# Fitting an antibody to a DUF4387 domain-containing protein

This site on a DUF4387 domain-containing protein mixes acidic, basic and nonpolar side chains. An antibody must cover the nonpolar surface while compensating any charges it cuts off from water.

Target: MQTLGDIASLMRSKNAGPFYMTFDFMFENEEKYEQARTSTNLTPERIASLYGVPAESVQIHHYRPAWAIKVTMPRKAPSCDPLDTDTHGGQQFAPMVDLPL

Starting antibody Fv: VH: QVQLVQSGAEVKKPGASVKVSCKASGYTFDDNVIHWVRQAPGQGLEWMGYIILDYDMMKYHQNFKDRVTMTRDTSISTAYMELSRLRSDDTAVYYCARKDEKSPIPMIFRYWGQGTTVTVSS VL: DIVMSQSPSSLSASVGDRVTITCKSSQSLYSTVHGKNSLAWYQQKPGKSPKLLIYWATDRASGVPDRFSGSGSGTDFTLTISSLQPEDFATYYCQQTYNTNTFGQGTKLEIK

Structure prediction before any mutation:
């Protein structure tokens, strides 16, 4: 079983303002991009389940001209919240790395 | 009628930075990827990376990732490539380029800027 | 990284000659998604930006004369100019488009 982490050539997560975060995935070729784009596990519903957010709040943008996929969703805690230990969002993509395709 | 117009030639000293601009006109600036390719004197073409203009996403070739920054300013339809800690072997013509809008091939270059000569010398 | 090797590095020819330039990749460029080979050819004249000639190994870009043709598959590719014209003296580059962009080192075509 290949995971998103196995086929992506670059993975990045970051905060999008204080209330949102994004995941960027880039692929080295068309085959890997298509594998991710067409996966039945890379969906708003599955991602929402992994992060405990409403499915309608998850946006997936496919950008074939660059073999790239961007996912945007709400954060459960604002990035500047004193209780948030991951203020840059870099550690939050671990569940996405292991997402089976 | 896609046109890419680059900033003028630059002379820099080792250790400095250079920022080359690429102004796009035509229908597809916000819907496309701007690539940067350089060519040292008498040498071949070297791909440096790209920026996806709508998503502030970029990918850099491994050889440049620690020194290159690609940005955009959509208000003036312009992409930028900045290369820091310049060395004499960074002397080259720097091109911006993009694919044909209708091409299914992400990584081919139908449209090229005129090139920006960057000279790095003491 | 996919390494692209062109040959010859330079050649001299006369107007009217048939010329072939080869390009070899370190791994297959065949795309299973498109059923085509991810290889392009460019022409560049001194002081000018490169001009796209061929993509998908065999398909001529818009406005490219019929005398330019591409062939090959997998790892071995050829650009052929069937009858050289004065405007064809330039440097030619192959490019793999299978993954991260890499170019061949170029083949300089000079007038004899």

All structures and binding outcomes here are computed, and none has been measured. Numbering is sequential along each chain. Antibody residues are marked heavy or light, and unmarked residues belong to the target. Each variant is compared with the working design, the best so far.

## 1. What comes of lysine in place of heavy Met57 and valine in place of heavy Met107?

The modelled interaction gets much weaker, and the starting design stays. Heavy Met57 originally lies against target Asp24, Met26 and Lys70, and heavy Met107 against Trp67. The variant cannot be placed reliably, so repulsion from Lys70 is only a possible cause.

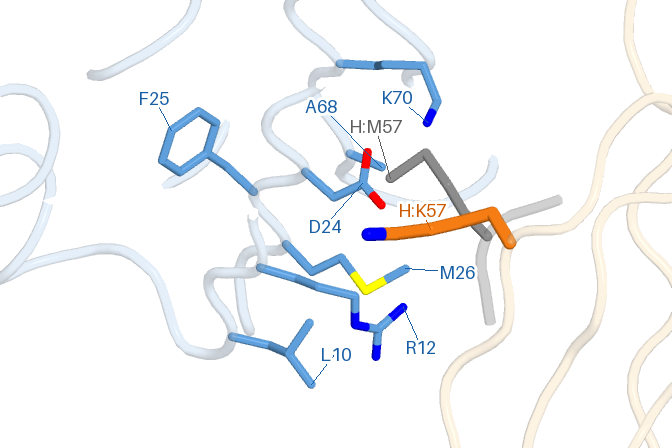
Lysine (orange) replaces heavy Met57 (gray), overlaid on the earlier pose near target Asp24, Met26 and Lys70 (blue). Only one of the repeated predictions is pictured each time, with dashes for its possible hydrogen bonds; the text goes by what most predictions agree on, which may be fewer bonds.

## 2. What about glutamate in place of heavy Asp54 and serine in place of light Asn99?

The pair is predicted to be helpful and enters the working design. Neither acid at heavy position 54 holds a steady contact. In CDR-L3, asparagine rests on Glu28, whereas serine only grazes Glu28, Asn29 and Trp67. These contacts do not explain the gain.

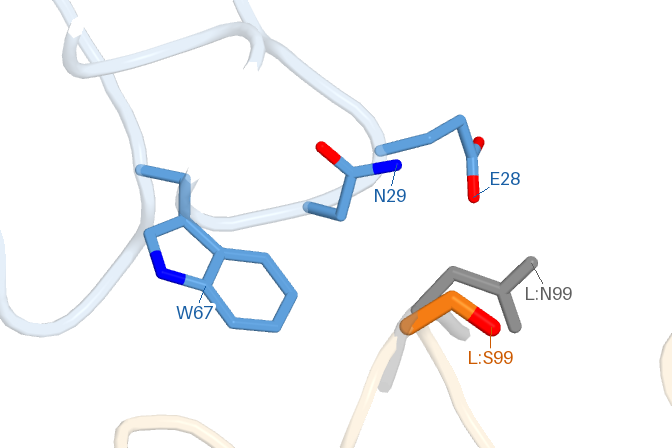
Serine replaces light Asn99 near target Glu28, Asn29 and Trp67.

## 3. How do histidine in place of heavy Tyr55 and valine in place of heavy Lys59 fare?

They are expected to hurt and are dropped. Histidine keeps tyrosine's contacts with Tyr63 and Lys70. Valine meets Met26 but cannot make lysine's hydrogen bond to Ser9, which may be the cost.

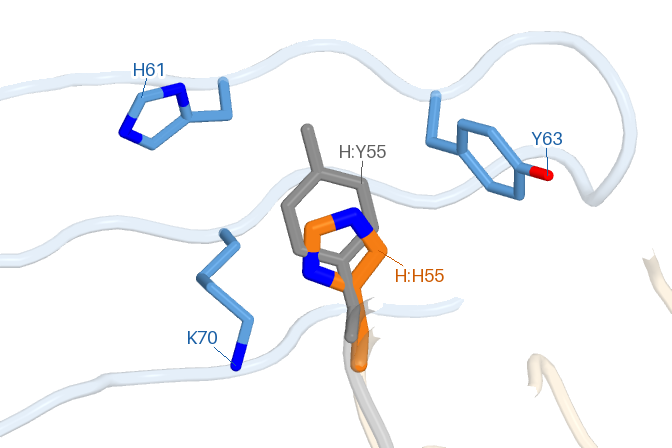
Histidine replaces heavy Tyr55 near target His61, Tyr63 and Lys70.

## 4. What follows from arginine in place of heavy Met57 and lysine in place of light Thr32?

This variant is predicted to be very harmful and is discarded. Beforehand, the methionine touches Asp24 and Met26, and the threonine hydrogen-bonds to Glu31. No dependable pose emerges afterward. A positive charge may be unsuitable at heavy position 57, though neither attempt isolates it.

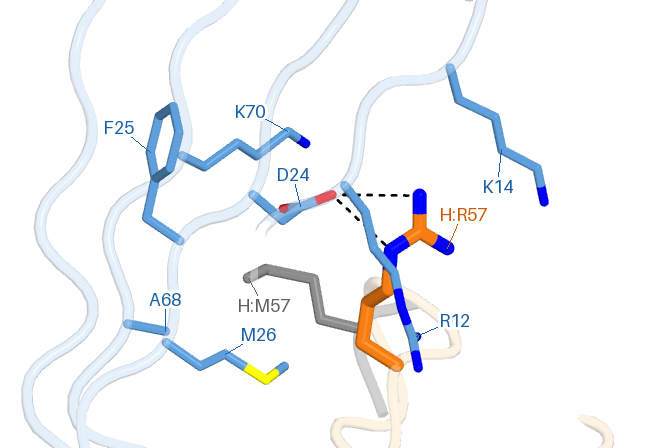
Arginine replaces heavy Met57 near target Asp24, Met26 and Lys70.

## 5. How does CDR-H3 take valine in place of heavy Ile105 and aspartate in place of heavy Pro106?

The modelled interaction weakens, so neither stays. Heavy position 105 has no lasting contact either way. Proline rests on Pro65 and Trp67, while aspartate forms a salt bridge with Arg64 and a hydrogen bond to Trp67. It also approaches Glu30, whose repulsion may outweigh those bonds.

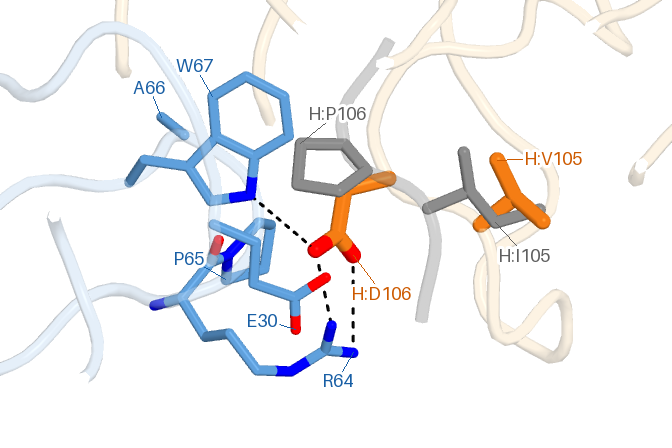
Valine and aspartate replace heavy Ile105 and heavy Pro106, shown with target Glu30, Arg64 and Trp67.

## 6. What about aspartate in place of heavy Tyr55, glutamate in place of heavy Met58, phenylalanine in place of heavy Met107 and serine in place of light Thr97?

Together they strengthen the modelled interaction, and all are carried forward. In CDR-H2, tyrosine's packing on Tyr63 and Lys70 gives way to an aspartate that hydrogen-bonds to the first and pairs with the second. Glutamate adds a salt bridge and backbone hydrogen bond to Arg12, which methionine hardly reaches. Phenylalanine still covers Trp67, and light position 97 still just brushes it. Charge matching plausibly contributes, but no single substitution can take the credit.

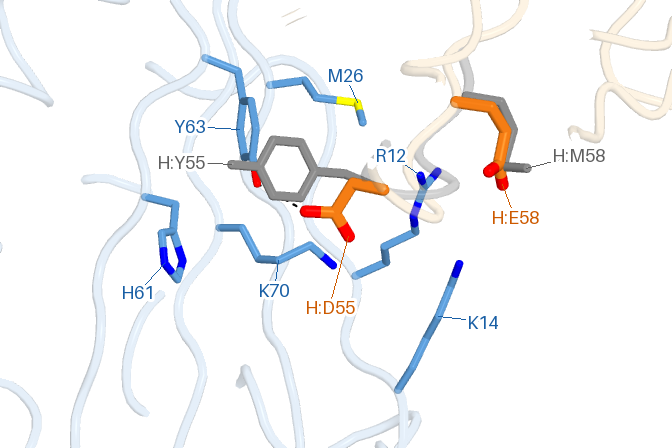
Aspartate and glutamate replace heavy Tyr55 and heavy Met58 near target Arg12, Tyr63 and Lys70.

## 7. What happens with alanine in place of heavy Glu58 and asparagine in place of light Ser31?

The pair is predicted to be harmless but no better, and is not adopted. Alanine gives up the bonds to Arg12, while the backbone of heavy Asp56 gains one. Asparagine trades a faint touch on Glu31 for a hydrogen bond to Glu30. The salt bridge may be dispensable, or the new bonds may compensate.

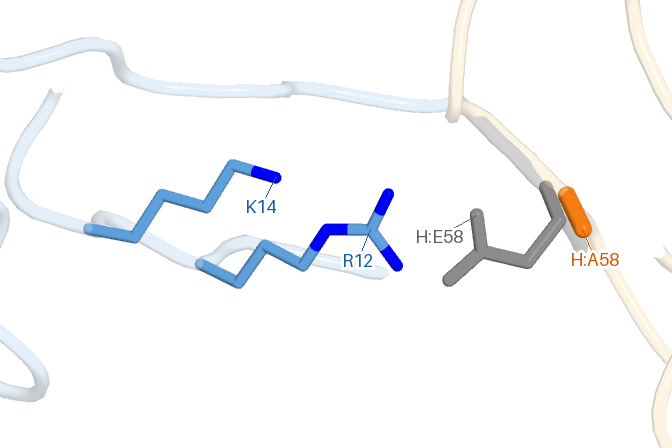
Alanine replaces heavy Glu58 near target Arg12 and Lys14.

## 8. How do lysine in place of heavy Asp31 and arginine in place of heavy Tyr50 fare?

Predicted to be harmful, they are left out. Lysine touches Tyr63 where aspartate touches Pro65. Arginine preserves the hydrogen bond to Ala66's backbone but loses the ring's packing. Salt bridges from heavy Asp55 to Lys70 and heavy Asp56 to Lys14 also vanish, suggesting that added positive charge unsettles this acidic loop.

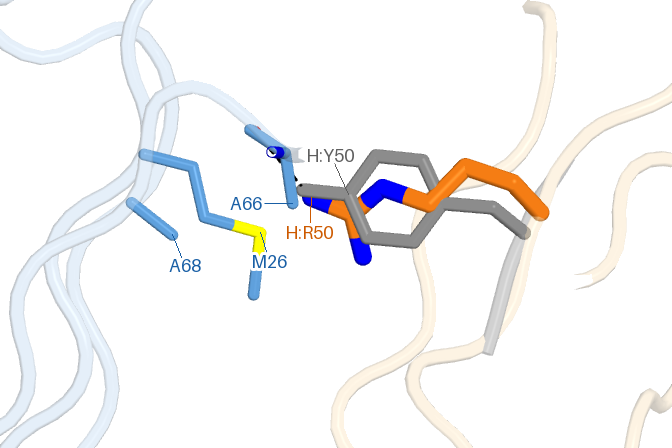
Arginine replaces heavy Tyr50 near target Met26, Ala66 and Ala68.

## 9. What comes of glutamine in place of heavy Glu54, aspartate in place of heavy Pro106, serine in place of light His34 and glycine in place of light Thr100?

The modelled interaction gets weaker, and the working design stands. Aspartate loses proline's hold on Pro65 and Trp67, and glycine loses threonine's packing and backbone hydrogen bond with Glu28. Serine's hydrogen bond to Glu30, replacing histidine's packing, is apparently too little compensation. Heavy position 54 remains unengaged.

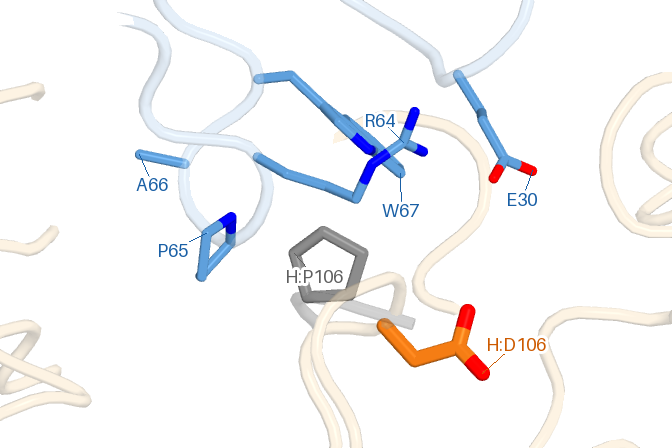
Aspartate replaces heavy Pro106, shown with target Glu30, Pro65 and Trp67.

## 10. What about glutamate in place of heavy Pro106 and glycine in place of light Ser38?

These are expected to hurt and are set aside. Light position 38 has no steady contact before or after. Glutamate retains proline's contacts and reaches Arg64, but sits near Glu30, again suggesting repulsion.

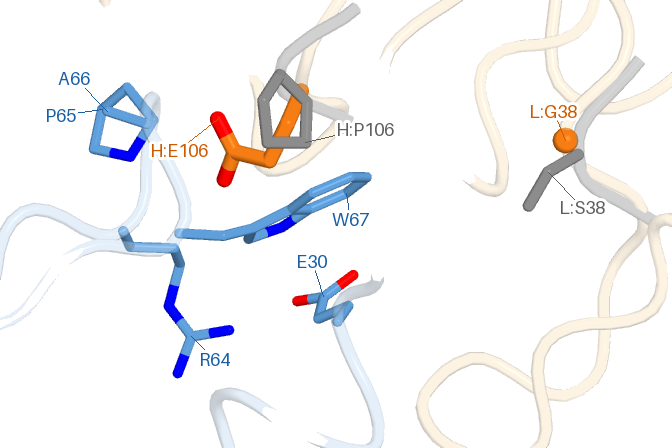
Glutamate and glycine replace heavy Pro106 and light Ser38, shown with target Glu30, Arg64 and Trp67.

## 11. What follows from glutamine in place of heavy Pro106 and alanine in place of light Asn101?

The modelled interaction gets stronger, and both join the working design. Glutamine keeps proline's contacts, adds Arg64 and hydrogen-bonds to Glu30. Shaped like glutamate but neutral, it can donate a bond where the acid would be repelled, a likely advantage. Light position 101 stays unengaged but could matter indirectly: light Ser99 gains a hydrogen bond to Glu28's backbone as light Thr100 loses one.

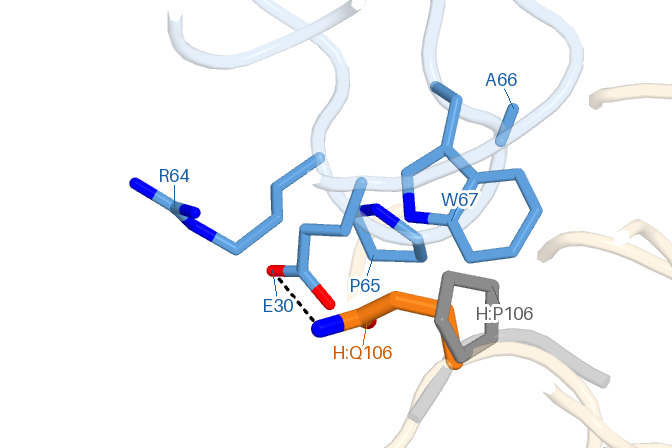
Glutamine replaces heavy Pro106 near target Glu30, Arg64, Pro65 and Trp67.

## 12. What happens with serine in place of both heavy Phe29 and light Thr58?

Predicted binding is essentially unchanged, so neither is kept. That fits two positions without a steady target contact in either form.

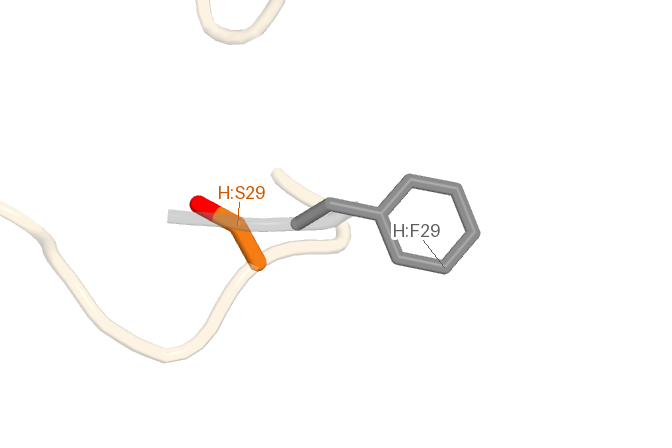
Serine replaces heavy Phe29, with no target residue close enough to draw.

## 13. How do leucine in place of heavy Phe107 and glutamate in place of light Ser99 fare?

They are expected to hurt badly and are discarded. Leucine still touches Trp67, though without an aromatic face. Glutamate exchanges serine's bond to Glu28's backbone for one to Asn29 and brings its charge close to Glu28. Repulsion, poorer packing or both could be responsible.

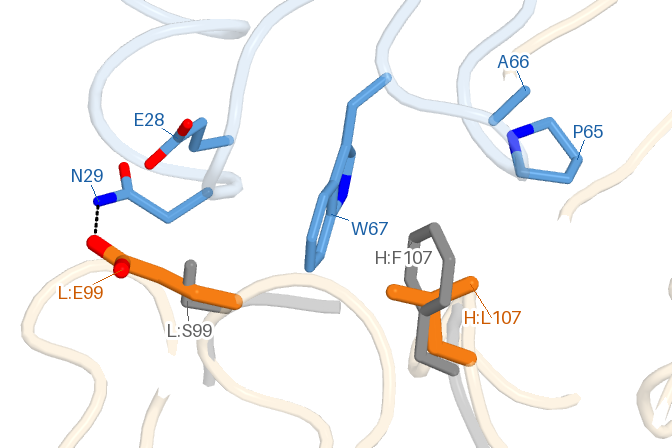
Glutamate and leucine replace light Ser99 and heavy Phe107 near target Glu28, Asn29 and Trp67.

## 14. What about methionine in place of heavy Tyr50, tyrosine in place of heavy Phe107, lysine in place of light Ser31 and histidine in place of light Tyr98?

The set is predicted to be harmful and goes no further. Methionine loses the hydrogen bond to Ala66, and histidine only skims Asn29 and Glu31, where tyrosine packs. Those losses may outweigh the new tyrosine's bonds to the Pro65 and Ala66 backbone and lysine's new salt bridge with Glu30.

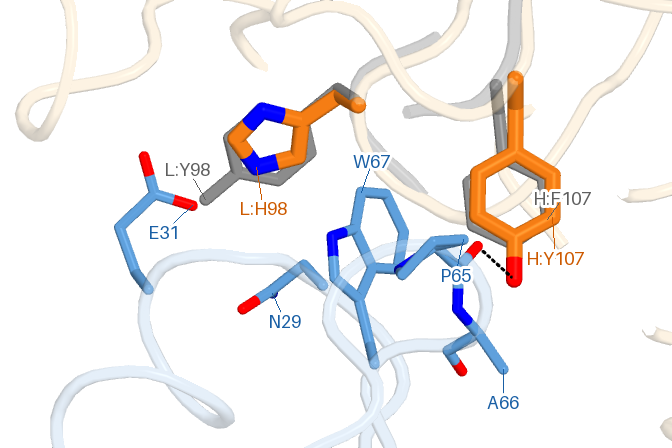
Histidine and tyrosine replace light Tyr98 and heavy Phe107 near target Asn29, Glu31 and Trp67.

## 15. What comes of glycine in place of heavy Asp31, valine in place of heavy Ile52, aspartate in place of heavy Glu58 and isoleucine in place of light Ser97?

The modelled interaction becomes far weaker, and none stays. Glycine largely loses contact with Tyr63 and Pro65, and valine with Tyr63 and Ala66. Aspartate keeps the Arg12 bonds, and isoleucine, like serine, only brushes Trp67. Thinner packing around Tyr63 is a plausible cause.

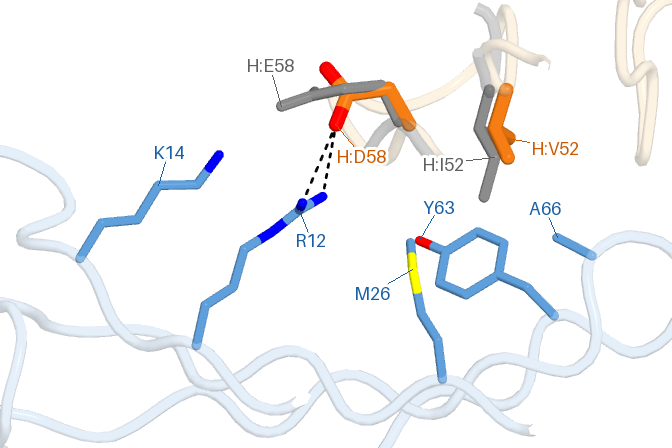
Aspartate and valine replace heavy Glu58 and heavy Ile52 near target Arg12, Tyr63 and Ala66.

## 16. What follows from threonine in place of heavy Gln106, isoleucine in place of light Tyr30, lysine in place of light Val33 and asparagine in place of light Ser99?

The combination is expected to hurt and is dropped. Threonine bonds to Trp67 and Arg64's backbone but loses Glu30. Lysine turns valine's packing on Glu30 and Glu34 into salt bridges, yet approaches positive Arg64. Asparagine bonds to Asn29 instead of Glu28's backbone, and isoleucine loses a faint Glu31 contact. These mixed changes single out no cause.

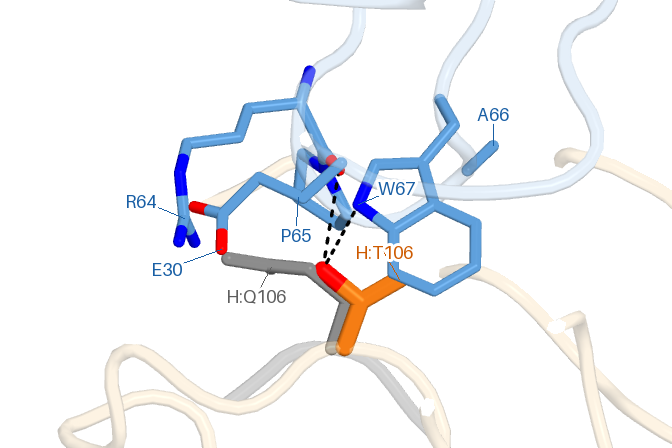
Threonine replaces heavy Gln106 near target Glu30, Arg64 and Trp67.

## Which design comes out best?

Variant 11, which includes the substitutions from variants 2 and 6, has a confidently modelled interface and a much stronger predicted interaction than the start.

Final design: VH: QVQLVQSGAEVKKPGASVKVSCKASGYTFDDNVIHWVRQAPGQGLEWMGYIILEDDMEKYHQNFKDRVTMTRDTSISTAYMELSRLRSDDTAVYYCARKDEKSPIQFIFRYWGQGTTVTVSS VL: DIVMSQSPSSLSASVGDRVTITCKSSQSLYSTVHGKNSLAWYQQKPGKSPKLLIYWATDRASGVPDRFSGSGSGTDFTLTISSLQPEDFATYYCQQSYSTATFGQGTKLEIK

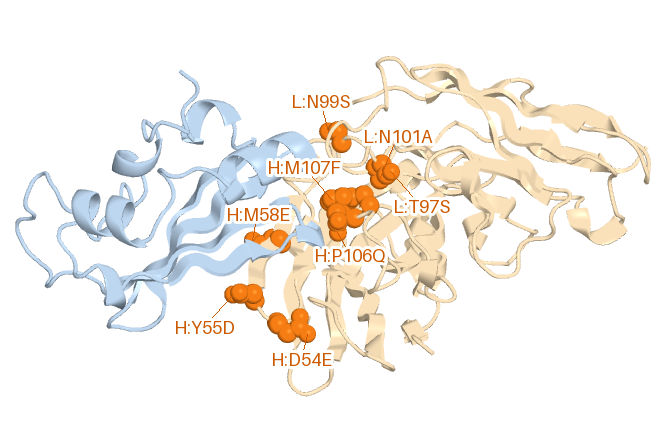
The final complex shows the target in pale blue, the antibody in pale orange and the changed side chains as orange spheres.

## What does this target want from a binder?

The predictions favor substantial nonpolar side chains at the center: heavy Tyr50 and heavy Ile52 around Ala66 and Tyr63, heavy Met57 on Met26, and heavy Phe107 on Trp67. Acids suit the basic patch, with heavy Asp55 facing Lys70 and the apparently replaceable heavy Glu58 facing Arg12. Along the acidic stretch, neutral polar groups are favored: heavy Gln106 at Glu30, light Ser99 at Glu28, and light Thr32 and light Tyr98 at Glu31.

The predictions discourage positive charge at heavy position 57, acids at heavy position 106 or light position 99, and loss of packing around Tyr63 and Ala66. Extra salt bridges do not guarantee a predicted gain. Because every variant combines substitutions, each positional preference remains an inference.